An arginine on a β-strand stands out in this binding site, a long, positively charged side chain beside helices rich in alanine and valine. It belongs to the target, a nucleoside triphosphate pyrophosphatase from Actinomycetes, and facing it is a helical minibinder of 66 residues. All structures here are computer models, and the effects on binding are predicted from them, not measured.

Target sequence: MTRLVLGSASPGRLKVLRDAGIEPLVIASHVDEDVVIAALGPDAVPSDVVCVLAAAKAAQVATTLTGTQRIVAADCVVVACDSMLYIEGRLLGKPASIDEAREQWRSMAGRAGQLYTGHGVIRLQDNKTVYRAAETAITTVYFGTPSASDLEAYLASGESLRVAGGFTLDGLGGWFIDGVQGNPSNVIGLSLPLLRSLVQRCGLSVAALWAGNAGGPAHKQQ

Starting binder: MIERLIKRLKKLLGLFGPPNRALLVFLMANTSDIDTLREDLKFYIDDEDILDEMVKEAEEVWEEEQ

In silico complex, binder last:
């Protein structure tokens, strides 16, 4: 049975998969982003940035698996992601400080932004890559305007420092999101419909992933 | 190694748009052997002559970085 390997330490991505009936094997990725950015060049558009970073993360995890986890590399699909908020012509990752998160919220409040999530997928069979692809999903987020006291209380929680764009849809930040256009799992961690499409292209189904990763309708109907 | 790969392969990399160019450079810098590299590059390079030349140039850079 094909194991799903999540190449991300993100609690949001793990939550999306678990809520969808997938218990992944988690292998955190490390990619020297300066290498990727240097090769990408100065004219890269937001979708290319997150897409290439996700693909590079998936490649690094696949190399780790074929080098040190050959039982897993015999039959698995690696999924890695990179998320950034595009708003007011800027591409924003995790804020580095509360002051930066506050500044980001000043630019976000009352506006719409686009959450870009790159998805890199690599299928390994018999310790070899048999499929790879990368694609970006985009979800529009409509930000509310928190009061000054609500914003300061939210920032004091520290939640904003742990997520791209400094907000959550499914956590404390949810009070300040007026709506989304597009797939909401993409904002939380990764796009389930895009992931479904990508794994289908390499001969996998959602049902096969449920069967191989300790979840799905058969387990829930008992 | 990355700087040398980009400089040496500038003409060949120019055949690709920015995202594939970056992935090709990343793969060449982070793959451990020629056979693995060739199989990985096949997903981005359809032309066998370009693929052969890319792999050969990467191997030469690896040998120079010894």
């Amino acid at each position: 049975m094909t194991r799903l390997v999540l190449g991300s330490a993100s609690p949001g991505r793990l939550k999306v998969l678990r809520d969808a009936g997938i218990e992944p094997l988690v292998i955190a990725s490390h990619v020297d982003e300066d290498v990727v950015i240097a090769a990408l060049g100065p004219d890269a558009v937001p979708s290319d940035v997150v897409c290439v970073l996700a693909a590079a993360k998936a490649a690094q995890v696949a190399t780790t698996l074929t080098g040190t986890q050959r039982i897993v590399a015999a039959d698995c699909v690696v999924v890695a992601c990179d998320s950034m908020l595009y708003i007011e012509g800027r591409l924003l990752g995790k804020p580095a400080s509360i002051d930066e998160a506050r500044e980001q919220w000043r630019s976000m409040a009352g506006r719409a932004g686009q959450l870009y999530t790159g998805h890199g997928v690599i299928r390994l069979q018999d310790n070899k890559t048999v499929y790879r692809a990368a694609e970006t999903a985009i979800t529009t987020v409509y930000f509310g305007t928190p009061s000054a006291s609500d914003l300061e209380a939210y920032l004091a929680s520290g939640e904003s420092l742990r997520v791209a764009g400094g907000f959550t849809l499914d956590g404390l930040g949810g009070w300040f999101i007026d709506g989304v256009q597009g797939n909401p799992s993409n904002v939380i961690g990764l796009s389930l419909p895009l992931l479904r499409s990508l794994v289908q292209r390499c001969g996998l189904s959602v049902a096969a992933l449920w069967a191989g990763n300790a979840g799905g309708p058969a387990h829930k109907q008992q | 190694m990355i700087e040398r790969l980009i400089k040496r392969l500038k003409k060949l990399l120019g055949l690709f748009g920015p995202p594939n160019r970056a992935l090709l450079v990343f793969l060449m810098a982070n793959t451990s052997d020629i056979d693995t590299l060739r199989e990985d590059l096949k997903f981005y390079i359809d032309d066998e002559d370009i693929l052969d030349e890319m792999v050969k140039e990467a191997e030469e850079v690896w040998e120079e970085e010894q």

The binder's second helix lies against the target's helices, with P19 on target D48, A22 and V25 around A39, L23 on V52 and A55, and F26 on V31 and A56. Its third helix meets the strand, where binder D40 forms a salt bridge with that arginine, R132, Y44 leans on it, and F43 covers target T129 through R132. This design is the first baseline. Each mutant is made from the current baseline and replaces it only by outperforming it, and all mutations are in the binder.

The first mutant combines A22Y and F26V, and it is expected to hurt binding. In the baseline, the small A22 fits against target A39 and L40, while the F26 ring reaches target V31 and A56. The mutant cannot be placed reliably on the target, so its contacts are unknown. Tyrosine may crowd the first spot or valine may underfill the second, but the pair cannot tell us which matters.

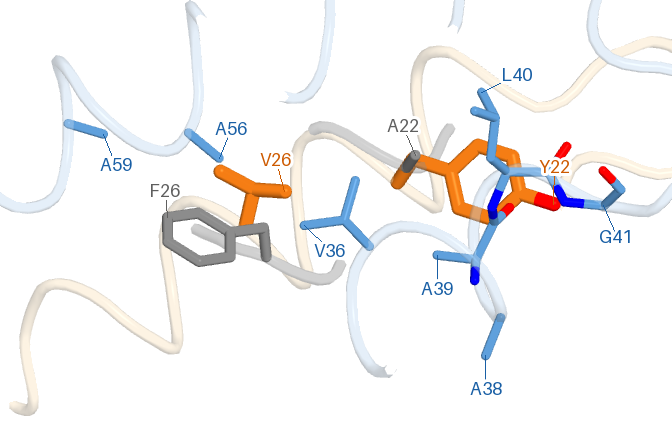
A22Y and F26V laid onto the baseline pose near target A39, L40 and A56, with old side chains in gray, new ones in orange and target residues in blue. Throughout, dashed lines are the polar contacts of just the one model drawn; a bond that most other predictions lack is treated as absent in the text.

With I6K and T36R, the design outperforms the baseline in silico. Neither original residue has a steady contact with the target. The new K6 grazes target A39, and R36 brushes T66 and the stretch from N127 to T129, although binder L23 loses its contact with target V52. Longer polar side chains may be useful at the rim, but such light contacts explain little. Both mutations are carried forward.

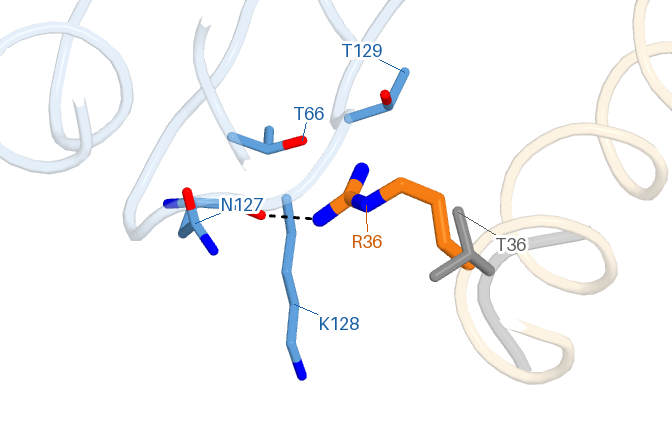
T36R beside target T66, N127, K128 and T129.

Pairing R36N with F43S is predicted to be harmful. Asparagine gives up the light contacts of R36. Serine keeps target T129 and makes a backbone hydrogen bond with R132, but loses the ring's broad coverage of the strand. The binder shifts, gaining contacts around target A38 and A39 while its D40 salt bridge and Y44 hydrogen bond to R132 disappear. The gains on the helix apparently do not repay the losses on the strand, and the baseline stays.

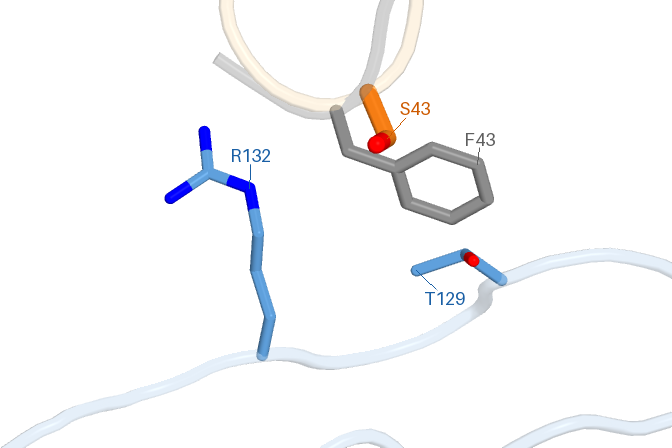
F43S with target T129 and R132, the old binder laid onto the new pose.

L27M together with Y44L underperforms by a wide margin in silico. Baseline L27 only skims target A59 and R132, whereas Y44 both rests against R132 and hydrogen bonds to it. No dependable pose emerges for the mutant. Leucine has neither an aromatic face for the arginine nor a hydroxyl, which makes Y44L the likelier cause, though it is not tested alone.

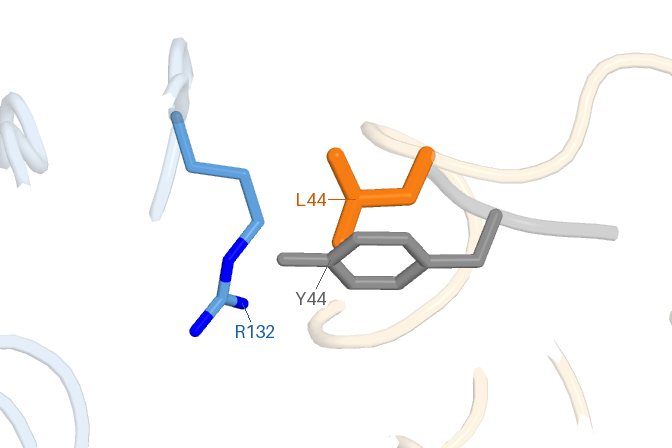
Y44L laid onto the baseline pose next to target R132.

The next mutant carries L23M and M54I, a combination expected to help binding. L23 touches target A55 and A56, and methionine keeps both while also reaching V52. Its longer, flexible, nonpolar chain plausibly follows this patch of small side chains more closely. Position 54, in the fourth helix, has no steady target contact before or after, though it could act through the binder's own fold. Despite the loss of binder Y44's hydrogen bond to target R132, both mutations join the baseline.

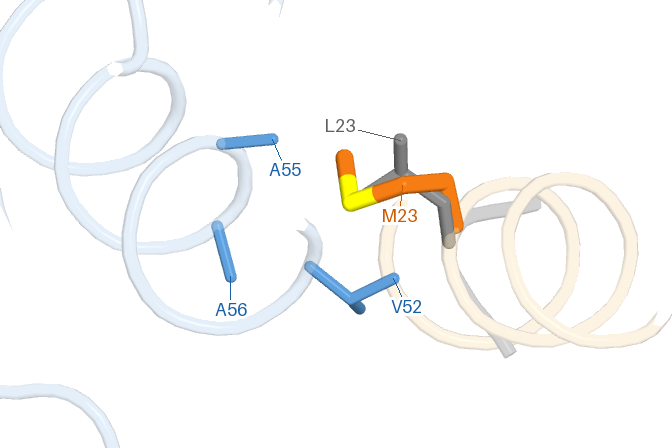
L23M with target V52, A55 and A56.

Changing two neighbors at once, F43W and Y44E, is predicted to be very harmful. The original rings cover the target strand and its R132, and without them the model finds no convincing placement. Glutamate might seem a natural partner for arginine, but it removes a flat packing surface, and tryptophan may be too bulky next door. Either change could be responsible.

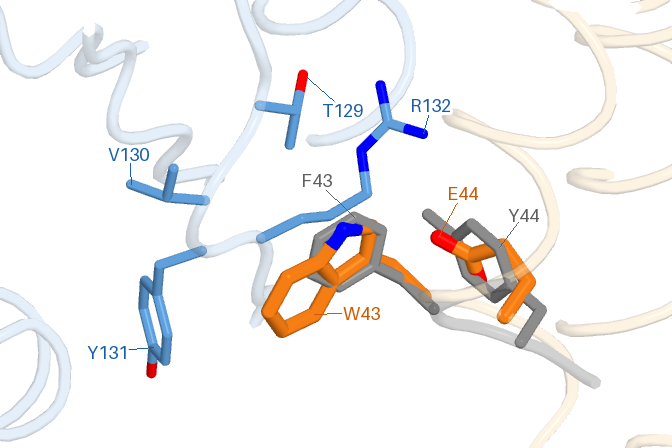
F43W and Y44E along target T129, V130, Y131 and R132.

The mutant with F26H and R36A underperforms in silico. In the current baseline, F26 sits among target V31, V36 and A56, and the smaller, more polar histidine retains only A56. Alanine removes the hydrogen bond that R36 now makes to target T66, and binder D40 loses one to target T129. With both nonpolar packing and polar contacts reduced, the cost cannot be assigned to one mutation.

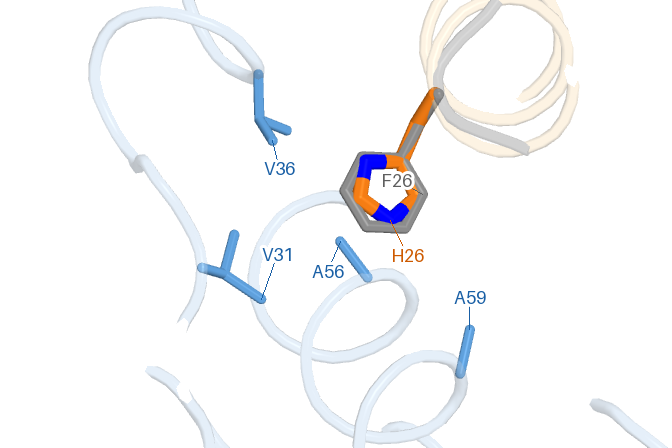
F26H among target V31, V36, A56 and A59.

R21K and F43E together are expected to hurt binding badly. R21 has only a glancing contact with target L40, and lysine preserves its charge. F43E is more drastic, putting a carboxylate where a ring lies along target T129 to R132. The mutant's pose is uncertain, but a reasonable inference is that a nearby arginine does not make charge a substitute for packing.

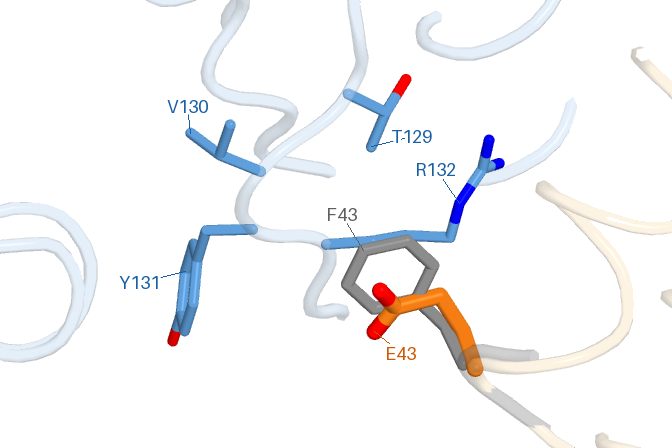
F43E beside the target strand from T129 to R132.

Introducing P19E with E39D is predicted to be harmful. P19 rests on target D48, and glutamate extends that contact to C51 and V52, but also brings its negative charge close to that of D48. Repulsion may outweigh the added packing. Meanwhile, shortening binder E39 to aspartate removes a faint contact with target K128, which may also contribute.

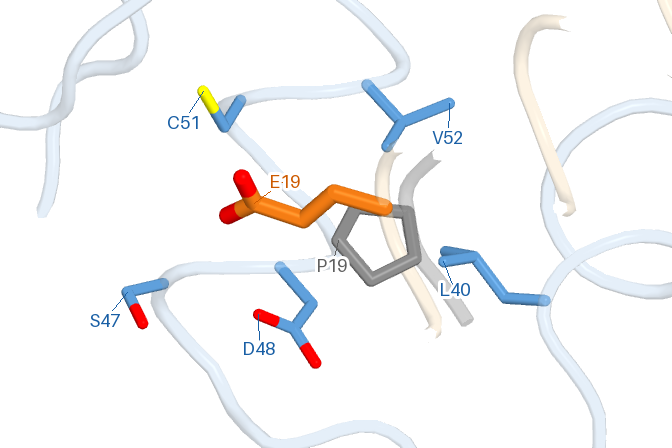
P19E near target D48, C51 and V52.

On its own, F43T underperforms the baseline in silico. Threonine still touches target T129 and R132, and even hydrogen bonds to R132, but it lets go of V130 and Y131. Binder D40 also loses its salt bridge to target R132 and its hydrogen bond to T129, and new contacts from binder K6 and A22 do not compensate. This single mutation shows that position 43 itself matters, probably because the ring both covers the strand and helps keep D40 aligned.

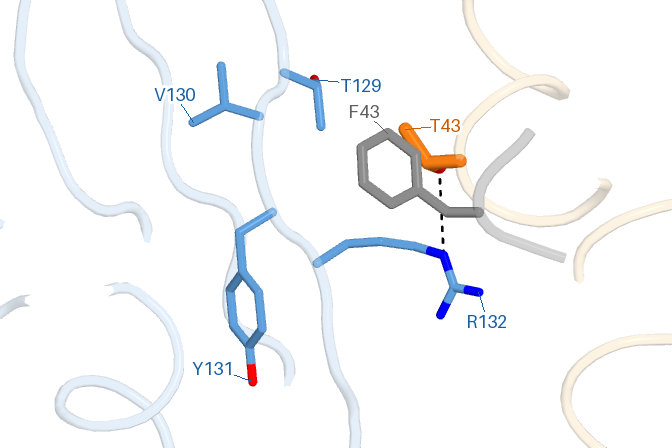
F43T with target T129, V130, Y131 and R132.

Another single mutation, P19V, is expected to help binding. Where proline meets only target D48, valine also reaches C51 and V52, just as glutamate does, but without the negative charge. The comparison suggests that extra packing pays here when it brings no repulsion. Nearby, binder R21 gains a salt bridge with target D43 and a hydrogen bond to the backbone of L40. V19 becomes part of the baseline.

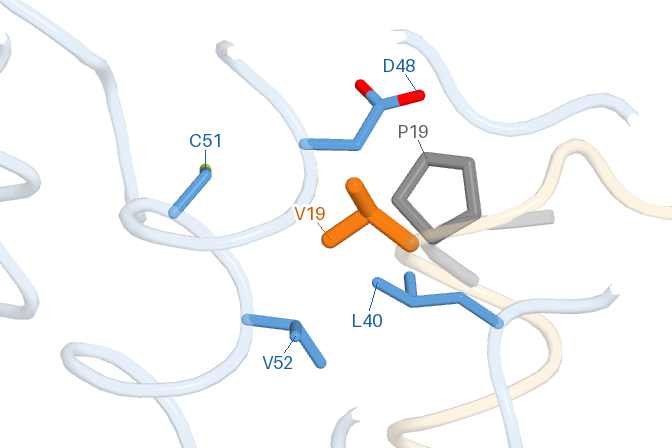
P19V near target L40, D48, C51 and V52.

Combining M23Q and D40P gives a mutant that underperforms severely in silico. M23 lies on the nonpolar patch of target V52, A55 and A56, and D40 pairs with target R132. The new complex is too uncertain to read, but chemistry offers two suspects. Glutamine brings a polar amide to a greasy surface, and proline both removes the charge and tends to disrupt a helix.

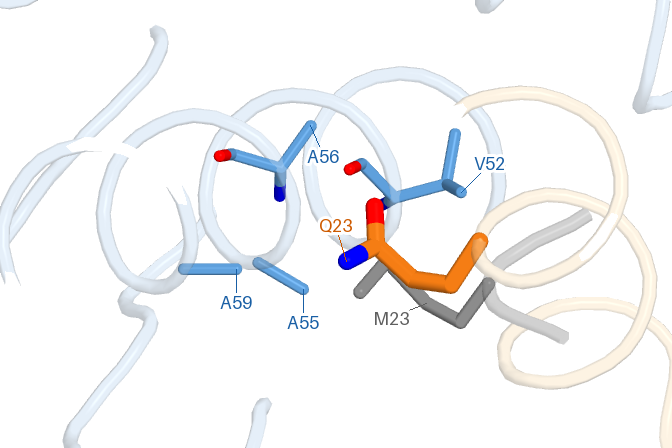
M23Q with target V52, A55, A56 and A59.

D40K plus F43R is predicted to be strongly harmful. Both original residues contact target R132, one through a salt bridge and the other through its ring, and both replacements are positively charged. Repulsion from the arginine, on top of lost packing, is a plausible explanation, although there is no trustworthy pose in which to check it.

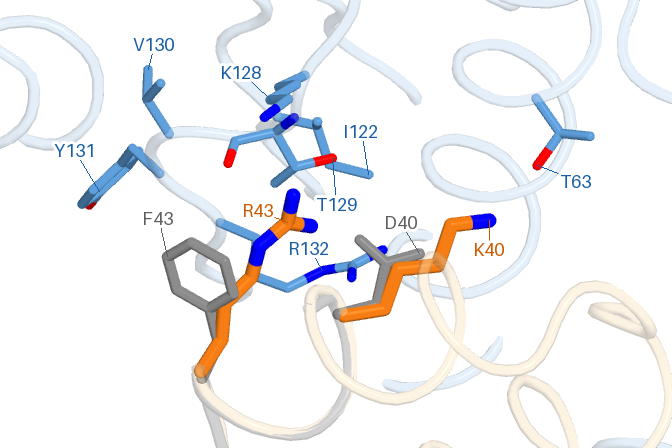
D40K and F43R laid onto the baseline pose near target K128 through R132.

A mutant bearing V25L and A29V outperforms the baseline in silico. At this stage neither V25 nor A29 holds a steady contact, whereas L25 reaches target A39 and V29 reaches target V35. Binder I2 also settles onto target A38 and A39, and binder A22 onto target V52, while R21 loses its polar contacts and V19 leaves target C51. Modestly larger nonpolar side chains seem to close a gap between the helices, though their separate shares are unknown. Both are kept.

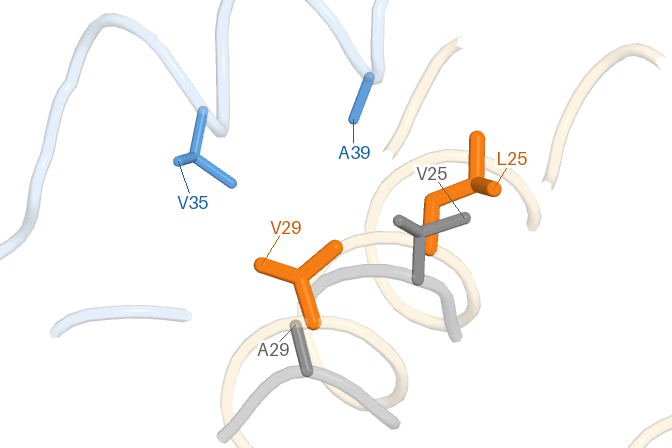
V25L and A29V facing target V35 and A39.

The aromatic swaps F26Y and Y44W are expected to hurt binding. Tyrosine keeps F26's contacts with target V31, V36 and A56 and adds V35, while tryptophan stays against target R132. Elsewhere, binder I2 loses target V35, and binder F43 trades its packing on R132 for a backbone hydrogen bond. These contacts do not clearly explain the result, though a hydroxyl in nonpolar surroundings or a bulkier ring beside F43 could carry a cost. The baseline is unchanged.

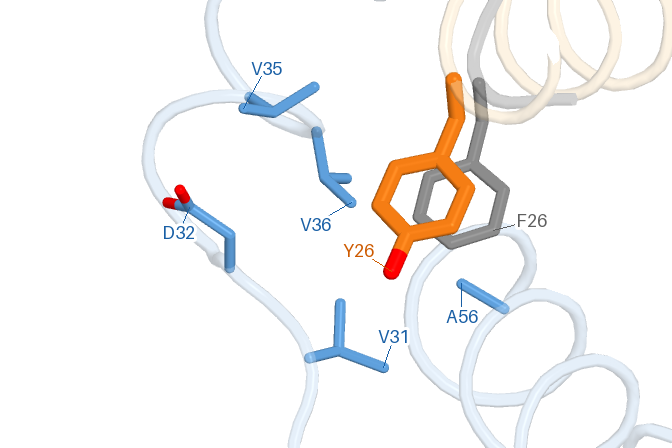
F26Y among target V31, D32, V35, V36 and A56.

The best design overall carries I6K, P19V, L23M, V25L, A29V, T36R and M54I. It far outperforms the starting binder in silico, and its interface is modelled with confidence.

Final binder: MIERLKKRLKKLLGLFGPVNRAMLLFLMVNTSDIDRLREDLKFYIDDEDILDEIVKEAEEVWEEEQ

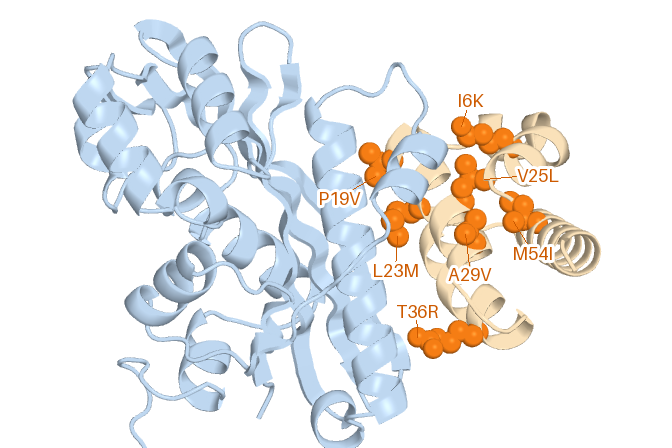
The whole final complex, with the target in pale blue, the binder in pale orange and side chains that differ from the start as orange spheres.

Against the target's helices, the predictions favor a continuous nonpolar face of well-fitted side chains. On the binder, that means an uncharged valine at 19 beside target D48, methionine at 23 over V52, A55 and A56, and phenylalanine at 26 against V31, V36 and A56. Binder I2, A22, L25 and V29 complete the face. Against the strand, the predictions favor binder F43 for broad packing, with an aspartate at 40 and a tyrosine at 44 to engage target R132. Long polar residues suit the rim, where binder K6 ends up hydrogen bonded to the backbone of target A38, and R36 to target T63.

The evidence is most direct at binder positions 19 and 43, where mutations are tested singly. The paired mutants suggest avoiding negative charge beside target D48, positive charge facing target R132, polar groups on the nonpolar face and proline within the third helix. Above all, the predictions favor keeping phenylalanine at 43, since every mutant that replaces it underperforms.